# Nanobody variants against an ABM domain-containing protein

Target, an ABM domain-containing protein: MQSEQVYWVFTVTVDQMDKFTPLIPKLVAETEKEPGALQFEFNIADDQKTVDIFERYSDSKAALFHQAESFVPLSEEFFAVAKLTRWVIYGTPSDEFKKANADFHPIYMTRTDGFVR

Starting nanobody (VHH), numbered sequentially along the chain: QVQLVESGGGVVQTGDSLMLSCTVSGHSLSTYNAGWFRQTPRKQREFVAAITKDGIILIYGNSVKGRFTVSRDNAKNMVYLRMNSLKPEDTAVYFCAVAGAPWYKLRNPKHYDYWGQGTQVTVSS

Predicted complex (target, then binder):
């Protein structure tokens, strides 16, 4: 259900975009296979170094599945060329999800008002 | 000193199940992520499975996914590997290991801090 969704912006700084760019289609292809992955988009800033990854999952279990199944196999190559600078998480992440990701120090935000059509 | 001892290895037939245990002593297992690796004489160590210290994230190598299950019991300082539907290709020395490194590094043996001496699993056809 939409009320269980977890979604976020994962922001990295990339030193050499030519080494990062080949990872994008690999991650997209693996994530697209996940039934619980609702949005997964790479966005490169005008500076050609800052990358925002917009992600949306049907619930916290789907988010954890993505991390374990699609991200882990590529994660060492990913972090070899990209440095996490900010991770802002929205929606209704479970206590399990928060515990599993605490070492990344994400920023959790709660909607106070607003709507999605 | 942190010591890891694997047990439960042996000779089994294709299609059998087997459970390996890893006893951790000298420190609390609860502070470590844990992993299983396997090695044959002519190959590098292959990642088999890993489990985070809180048990939340379970990671499997492609060749064992769907057949093997990793688990842990922090109160007993034990890590387990249940191996179902065994094949001759699963024949190897199996090692348990523990790491302070984060979960996204656990497929790579270089990030593990302490290793057991291994237990032999032989799967005959």
């Amino acid at each position: 259900m939409q009320s269980e969704q977890v979604y976020w912006v994962f922001t990295v700084t990339v030193d050499q975009m030519d080494k990062f760019t080949p990872l994008i289609p690999k991650l997209v292809a693996e994530t697209e296979k996940e039934p619980g992955a609702l949005q997964f988009e790479f966005n490169i800033a005008d500076d050609q170094k800052t990358v925002d990854i917009f992600e949306r999952y049907s619930d916290s279990k789907a988010a954890l599945f993505h991390q374990a199944e699609s991200f882990v196999p590529l994660s060492e190559e990913f972090f070899a060329v990209a440095k996490l600078t900010r991770w802002v998480i929205y929606g209704t992440p479970s206590d399990e999800f928060k515990k599993a990701n605490a070492d990344f120090h994400p920023i959790y935000m709660t909607r106070t008002d607003g709507f999605v059509r | 000193q942190v010591q890891l001892v694997e047990s439960g290895g042996g000779v089994v037939q294709t299609g059998d199940s087997l459970m390996l245990s890893c006893t951790v002593s000298g420190h609390s297992l609860s502070t470590y992520n844990a992993g299983w690796f396997r090695q044959t004489p002519r190959k590098q160590r292959e990642f088999v499975a890993a489990i985070t210290k809180d048990g939340i994230i379970l990671i499997y190598g492609n060749s064992v996914k769907g057949r093997f299950t990793v688990s842990r019991d922090n109160a007993k300082n034990m890590v387990y590997l249940r191996m179902n539907s065994l094949k001759p290709e699963d024949t190897a020395v199996y090692f348990c290991a523990v790491a302070g490194a984060p979960w996204y590094k656990l497929r790579n043996p270089k990030h593990y801090d302490y290793w057991g001496q291994g237990t032999q699993v032989t799967v005959s056809s």

All structures and outcomes here were computed, and none was confirmed by experiment.

## The CDR3 tip and neighbouring CDR2

W103Q+R107H in the binder's CDR3 was predicted to impair binding severely against the starting design, which served as the first reference. W103 had rested against target Q67, F71, V72 and F104 and hydrogen-bonded to the backbone of target A100, while R107 had lain over target V72 and P73. The variant could not be placed reliably on the target, and the damage could not be assigned to either mutation alone.

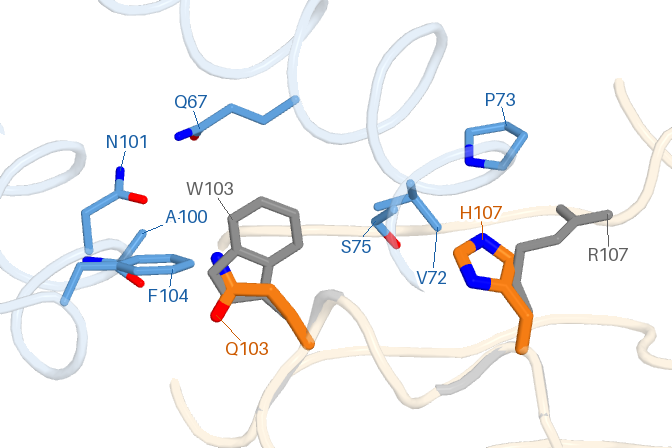
W103Q+R107H laid onto the earlier design's pose, with old side chains in gray, new ones in orange and target residues, including Q67, V72, P73 and F104, in blue. Throughout, dashed lines are the polar contacts of just the one model drawn; the description keeps to bonds found in a majority of the models.

Introducing Y104N gave a decline in predicted binding. The binder kept its backbone hydrogen bond to target S75 and its contact with target F104, but lost the tyrosine's packing against target S75 and F79. New contacts from binder P102 to target F104 and from binder W103 to target N101 apparently did not compensate.

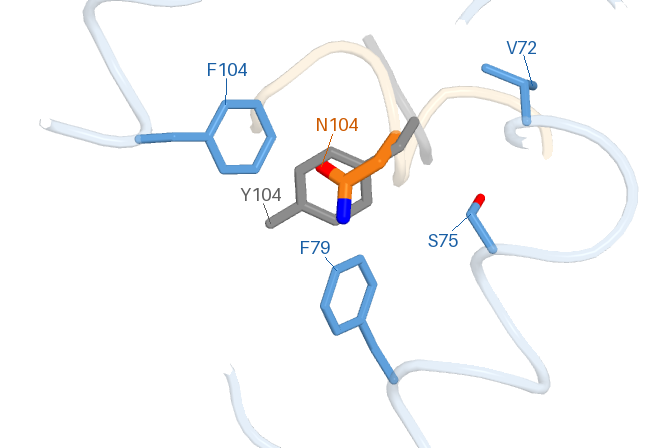
Y104N beside target V72, S75, F79 and F104.

Variant Y104Q was annotated as strongly affinity-lowering in the prediction. Glutamine is only one methylene longer than asparagine, yet no dependable binding geometry emerged. A longer, flexible polar group may have fitted poorly beside target F79 and F104, though there were no contacts to check this against.

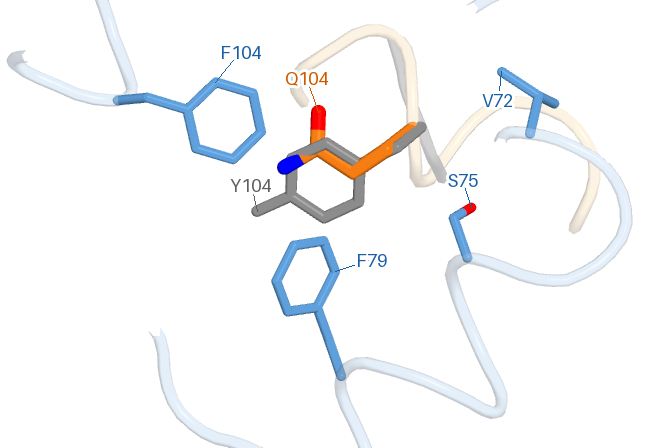
Y104Q beside target V72, S75, F79 and F104.

D54T+W103I probably impaired binding greatly, according to the model. In the reference, D54 of CDR2 lay against target K99, and W103 reached target F71 and F104. Threonine removed a negative charge, and isoleucine offered neither the broad indole ring nor its hydrogen-bond donor. Either loss could have mattered, but the predicted complex was too uncertain to separate them.

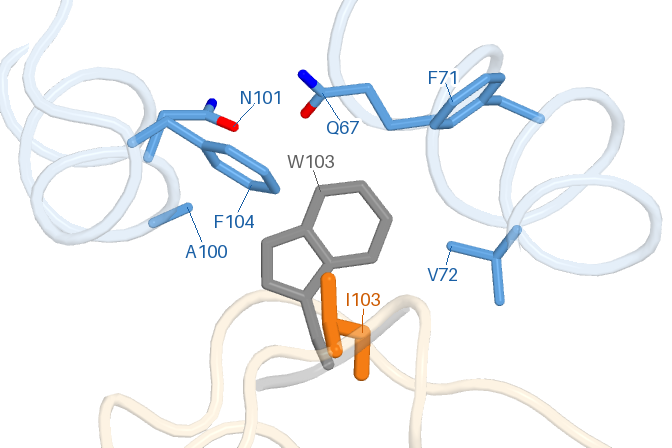
W103I among target Q67, F71, V72, A100, N101 and F104.

Introducing I57K into CDR2 brought a steep decline in modelled binding. I57 had sat against target L64 and A100, both nonpolar, and the variant had no trustworthy placement. The likely cost was a charged amine on a patch with nothing to neutralize it.

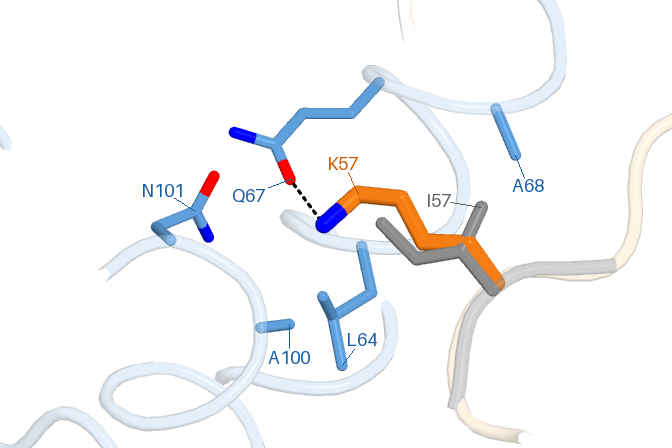
I57K near target L64, Q67, A68 and A100.

Variant W103T+K105E was classed as sharply lowering predicted affinity. Binder K105 had only grazed target E76, whereas W103 had been central to the contact, and the new complex was unreliable. Glutamate might have been repelled by target E76. Still, this and both earlier variants lacking W103 fared very badly, which suggested a need for the tryptophan without isolating it.

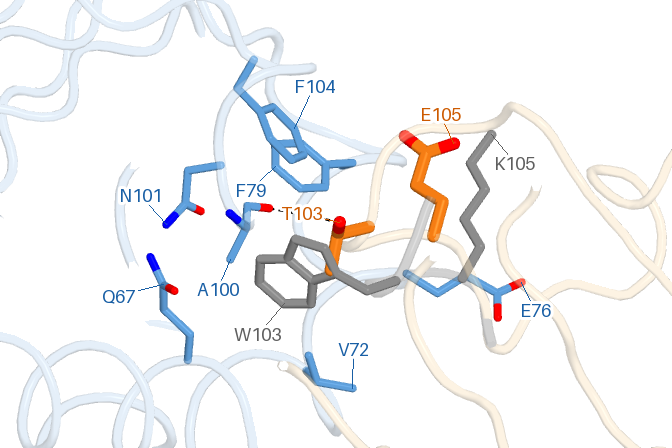
W103T+K105E with target Q67, V72, E76, F79 and F104.

L29F+Y104D was predicted to improve binding, and it became the reference. Position 29, in CDR1, made no lasting target contact before or after. D104 kept the backbone hydrogen bond to target S75 and, unlike N104, stayed against both target F79 and F104. Binder K53 gained a salt bridge to target D103, and binder P102 settled against target D103 and F104, while binder H111 lost its hydrogen bond to target E76. An aromatic ring at binder position 104 was evidently dispensable in this setting. The loops may have shifted favorably, but neither mutation was tested alone.

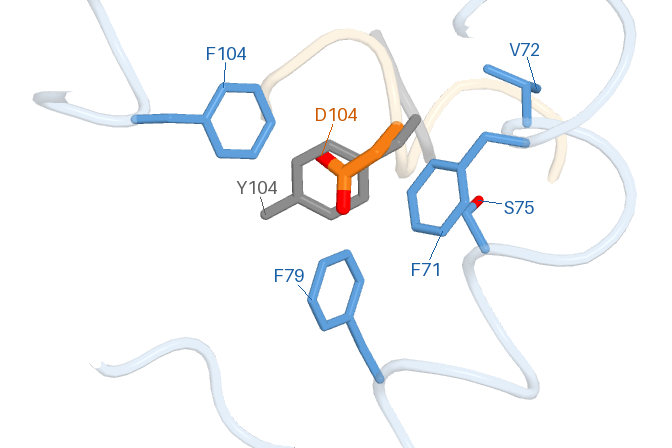
Y104D with target F71, V72, S75, F79 and F104.

## CDR2 against target L64 and the E96–A100 stretch

Introducing I56L into the new reference produced a large drop in predicted binding. I56 had fitted against target L64, E96, K99 and A100, but with leucine the model found no convincing arrangement. The two side chains have the same size and similar hydrophobicity, so the site seemed to select for shape, perhaps isoleucine's branch next to the backbone.

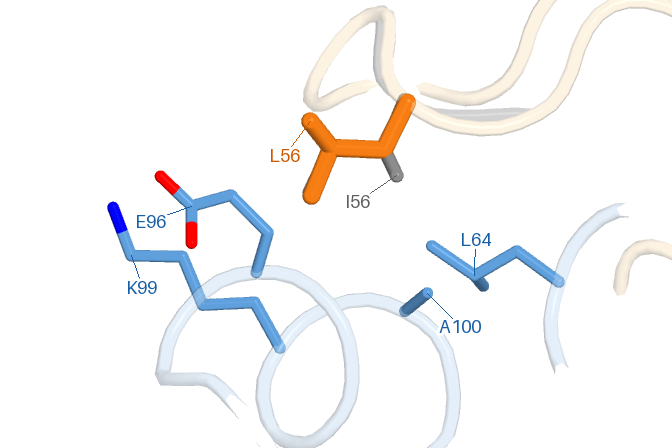
I56L among target L64, E96, K99 and A100.

Variant D54N was annotated as markedly lowering computed affinity. D54 had leaned on target K99, whereas N54 only brushed target K99 and A100, and binder I56 lost its contact with K99 too. Asparagine has nearly the shape of aspartate without the charge, so attraction to the lysine may have held this loop in place, although no salt bridge was seen.

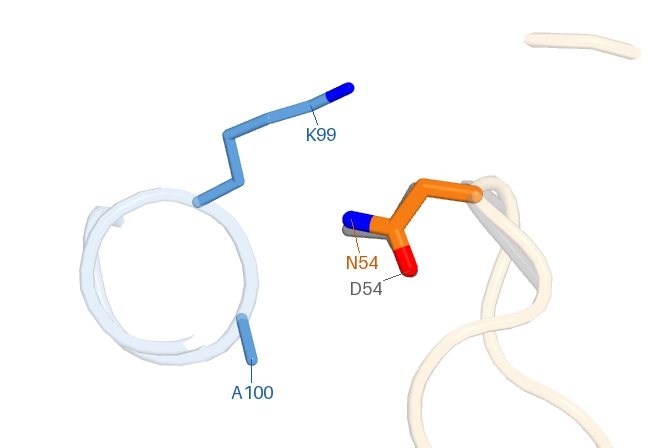
D54N next to target K99 and A100.

I56V probably impaired binding, as modelled. V56 still met target L64 and E96 but no longer reached target K99 or A100. Valine retains isoleucine's branching and is one carbon smaller, which could explain both the shorter reach and a milder penalty than leucine's.

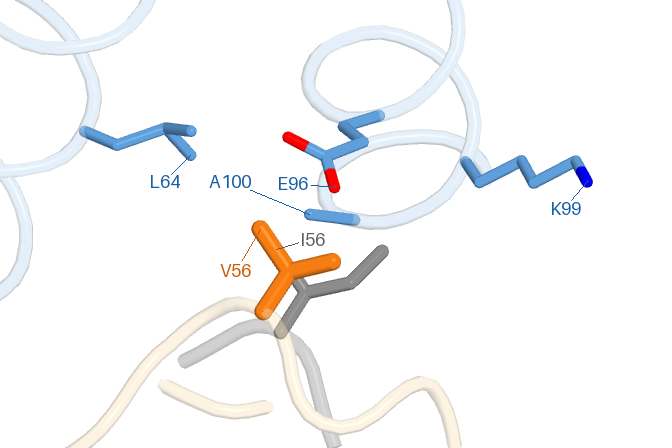
I56V among target L64, E96, K99 and A100.

Introducing D54I led to a severe decline in expected binding. The acidic group beside target K99 gave way to a branched hydrocarbon, and the binder's position became uncertain. Together with D54N, this pointed to a preference for negative charge at this position.

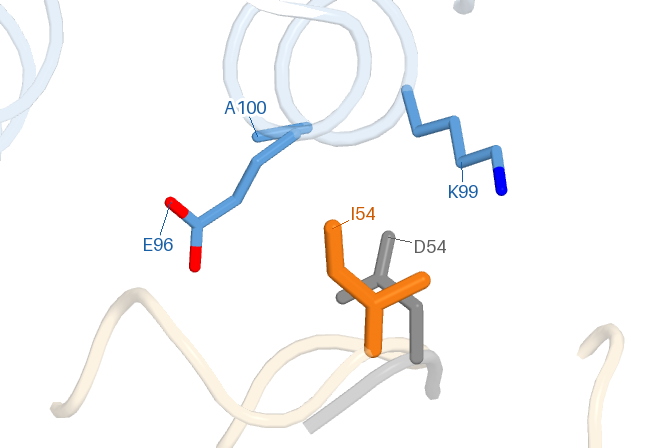
D54I near target E96, K99 and A100.

## CDR3 over target V72 and P73

Variant R107S was predicted to be roughly affinity-preserving and was not carried forward. R107 had covered target V72 and P73, while serine made only glancing contact with V72. Binder W103 also lost its hydrogen bond to the backbone of target A100. That these losses cost so little suggested that arginine brought little net benefit here.

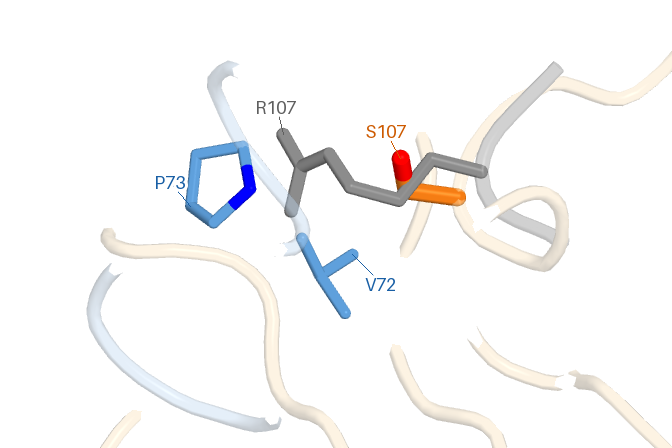
R107S over target V72 and P73.

R107M probably improved binding, by the prediction, and was kept in the reference. M107 lay over target V72 and P73 just as arginine had. Binder H111 regained its hydrogen bond to target E76, and binder P102 lost contact with target D103. One reading fitted all three side chains: arginine covered this nonpolar patch at the price of a nearby charge, serine gave up both, and methionine supplied the cover without the charge.

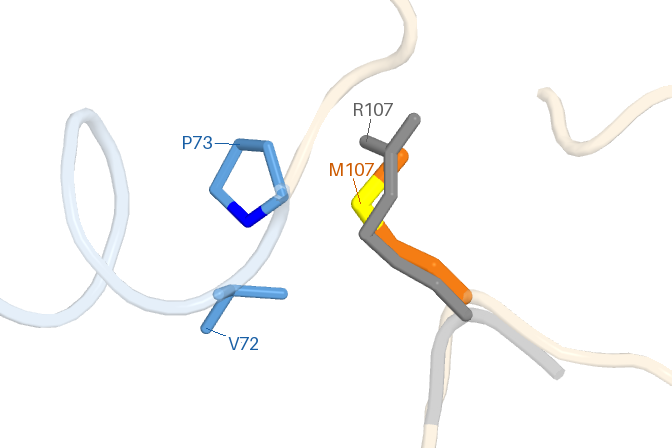
R107M over target V72 and P73.

## CDR2 around target L64 and A100

Introducing I56N caused a large decline in modelled binding. N56 stayed against target E96 and hydrogen-bonded to its backbone, but the contacts with target L64, K99 and A100 disappeared. Neither the new bond nor added packing between binder K65 and target E69 appeared to repay the lost hydrophobic fit.

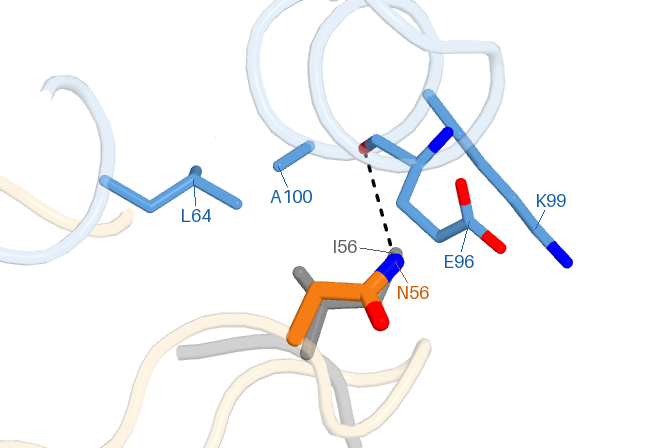
I56N among target L64, E96, K99 and A100.

Variant I57M was annotated as affinity-enhancing in the model and became the reference. By this stage I57 touched target L64, A68 and A100. Methionine retained these and also reached target Q67. Lysine, also long and flexible, had fared very badly here, so the gain probably came from extra reach in a side chain that remained nonpolar.

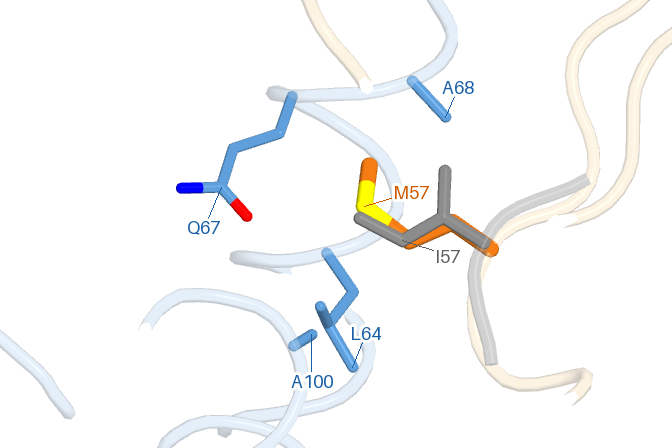
I57M against target L64, Q67, A68 and A100.

## CDR3 at target E76

N108M was predicted to make essentially no difference to binding, and the reference kept N108. The asparagine's hydrogen bond to target E76 was replaced by methionine packing against the same residue. The two interactions seemed to be of similar worth.

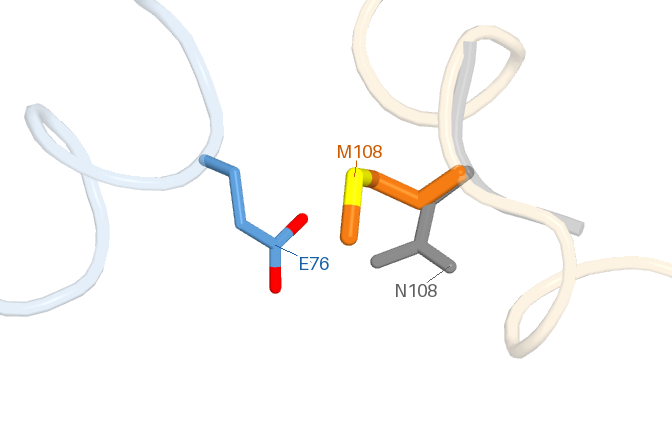
N108M beside target E76.

## Along the CDR2 strand

Introducing I56Y+L58F gave a decline in computed binding. Y56 kept contact with target E96 and K99 but not with L64 or A100, and binder M57 lost those same partners. Position 58 only skimmed target A68 with either side chain, and binder P102 regained contact with target D103. The bulky tyrosine may have lifted CDR2 off the nonpolar patch, though a contribution from L58F could not be excluded.

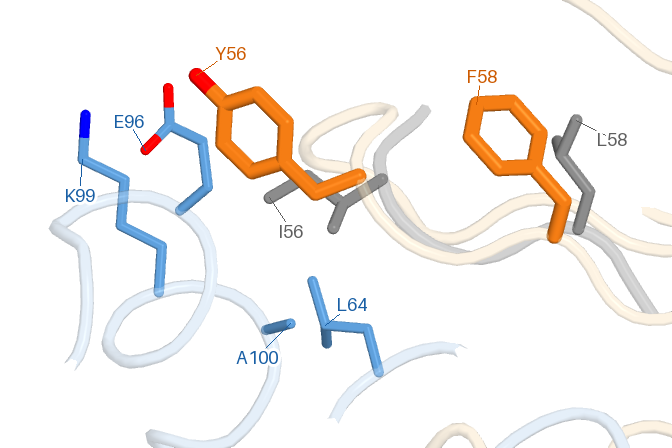
I56Y+L58F with target L64, E96, K99 and A100.

Variant I59S was predicted to be strongly affinity-lowering. I59 had pressed against target A68 and V72, which serine scarcely reached. The small polar side chain presumably left this hydrophobic surface poorly covered.

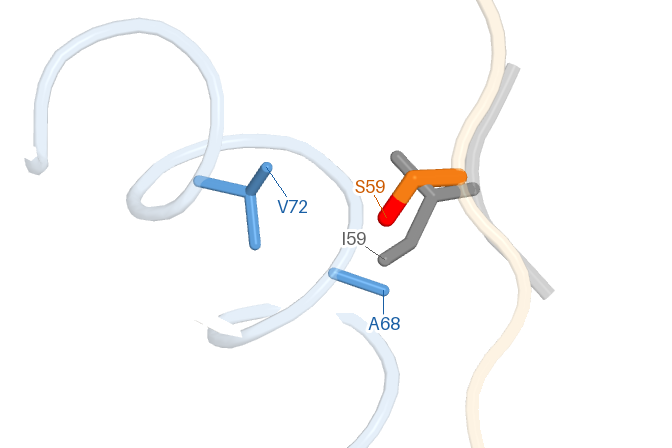
I59S near target A68 and V72.

## The whole interface

The best design was the last reference, L29F+I57M+Y104D+R107M. It was predicted to bind far better than the starting nanobody, and its interface was modelled with confidence.

Final sequence: QVQLVESGGGVVQTGDSLMLSCTVSGHSFSTYNAGWFRQTPRKQREFVAAITKDGIMLIYGNSVKGRFTVSRDNAKNMVYLRMNSLKPEDTAVYFCAVAGAPWDKLMNPKHYDYWGQGTQVTVSS

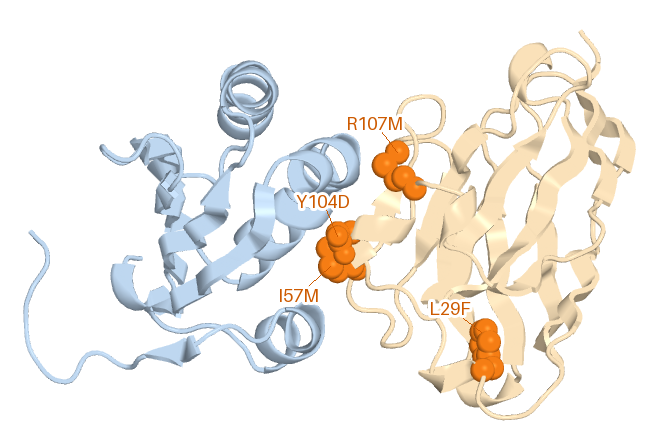
The final complex, with the target in pale blue, the binder in pale orange and the side chains that differ from the start as orange spheres.

The predictions favored closely fitted nonpolar side chains on the target's helices. In CDR2, this meant isoleucine at 56 against target L64, E96, K99 and A100, methionine at 57 reaching target Q67 and A68, and isoleucine at 59 over target A68 and V72. In CDR3, it meant methionine at 107 over target V72 and P73 and, most likely, tryptophan at 103. In the final model, that tryptophan lay against target Q67, F71, V72 and F104 and hydrogen-bonded to target N101 and the A100 backbone.

Around this core, the predictions favored aspartate at binder position 54, beside target K99. Aspartate at 104, with its backbone bonded to target S75, was favored in combination with F29. The final model also paired binder K65 with target E69, and binder N108, K110 and H111 with target E76. Of these, only N108 was varied, and it tolerated methionine.

The changes the predictions disfavored were removing the charge at binder position 54, altering the size or shape of I56, placing lysine at 57 or serine at 59, and putting an amide side chain at 104. Replacing W103 also looked costly, although it was only ever tried alongside another mutation.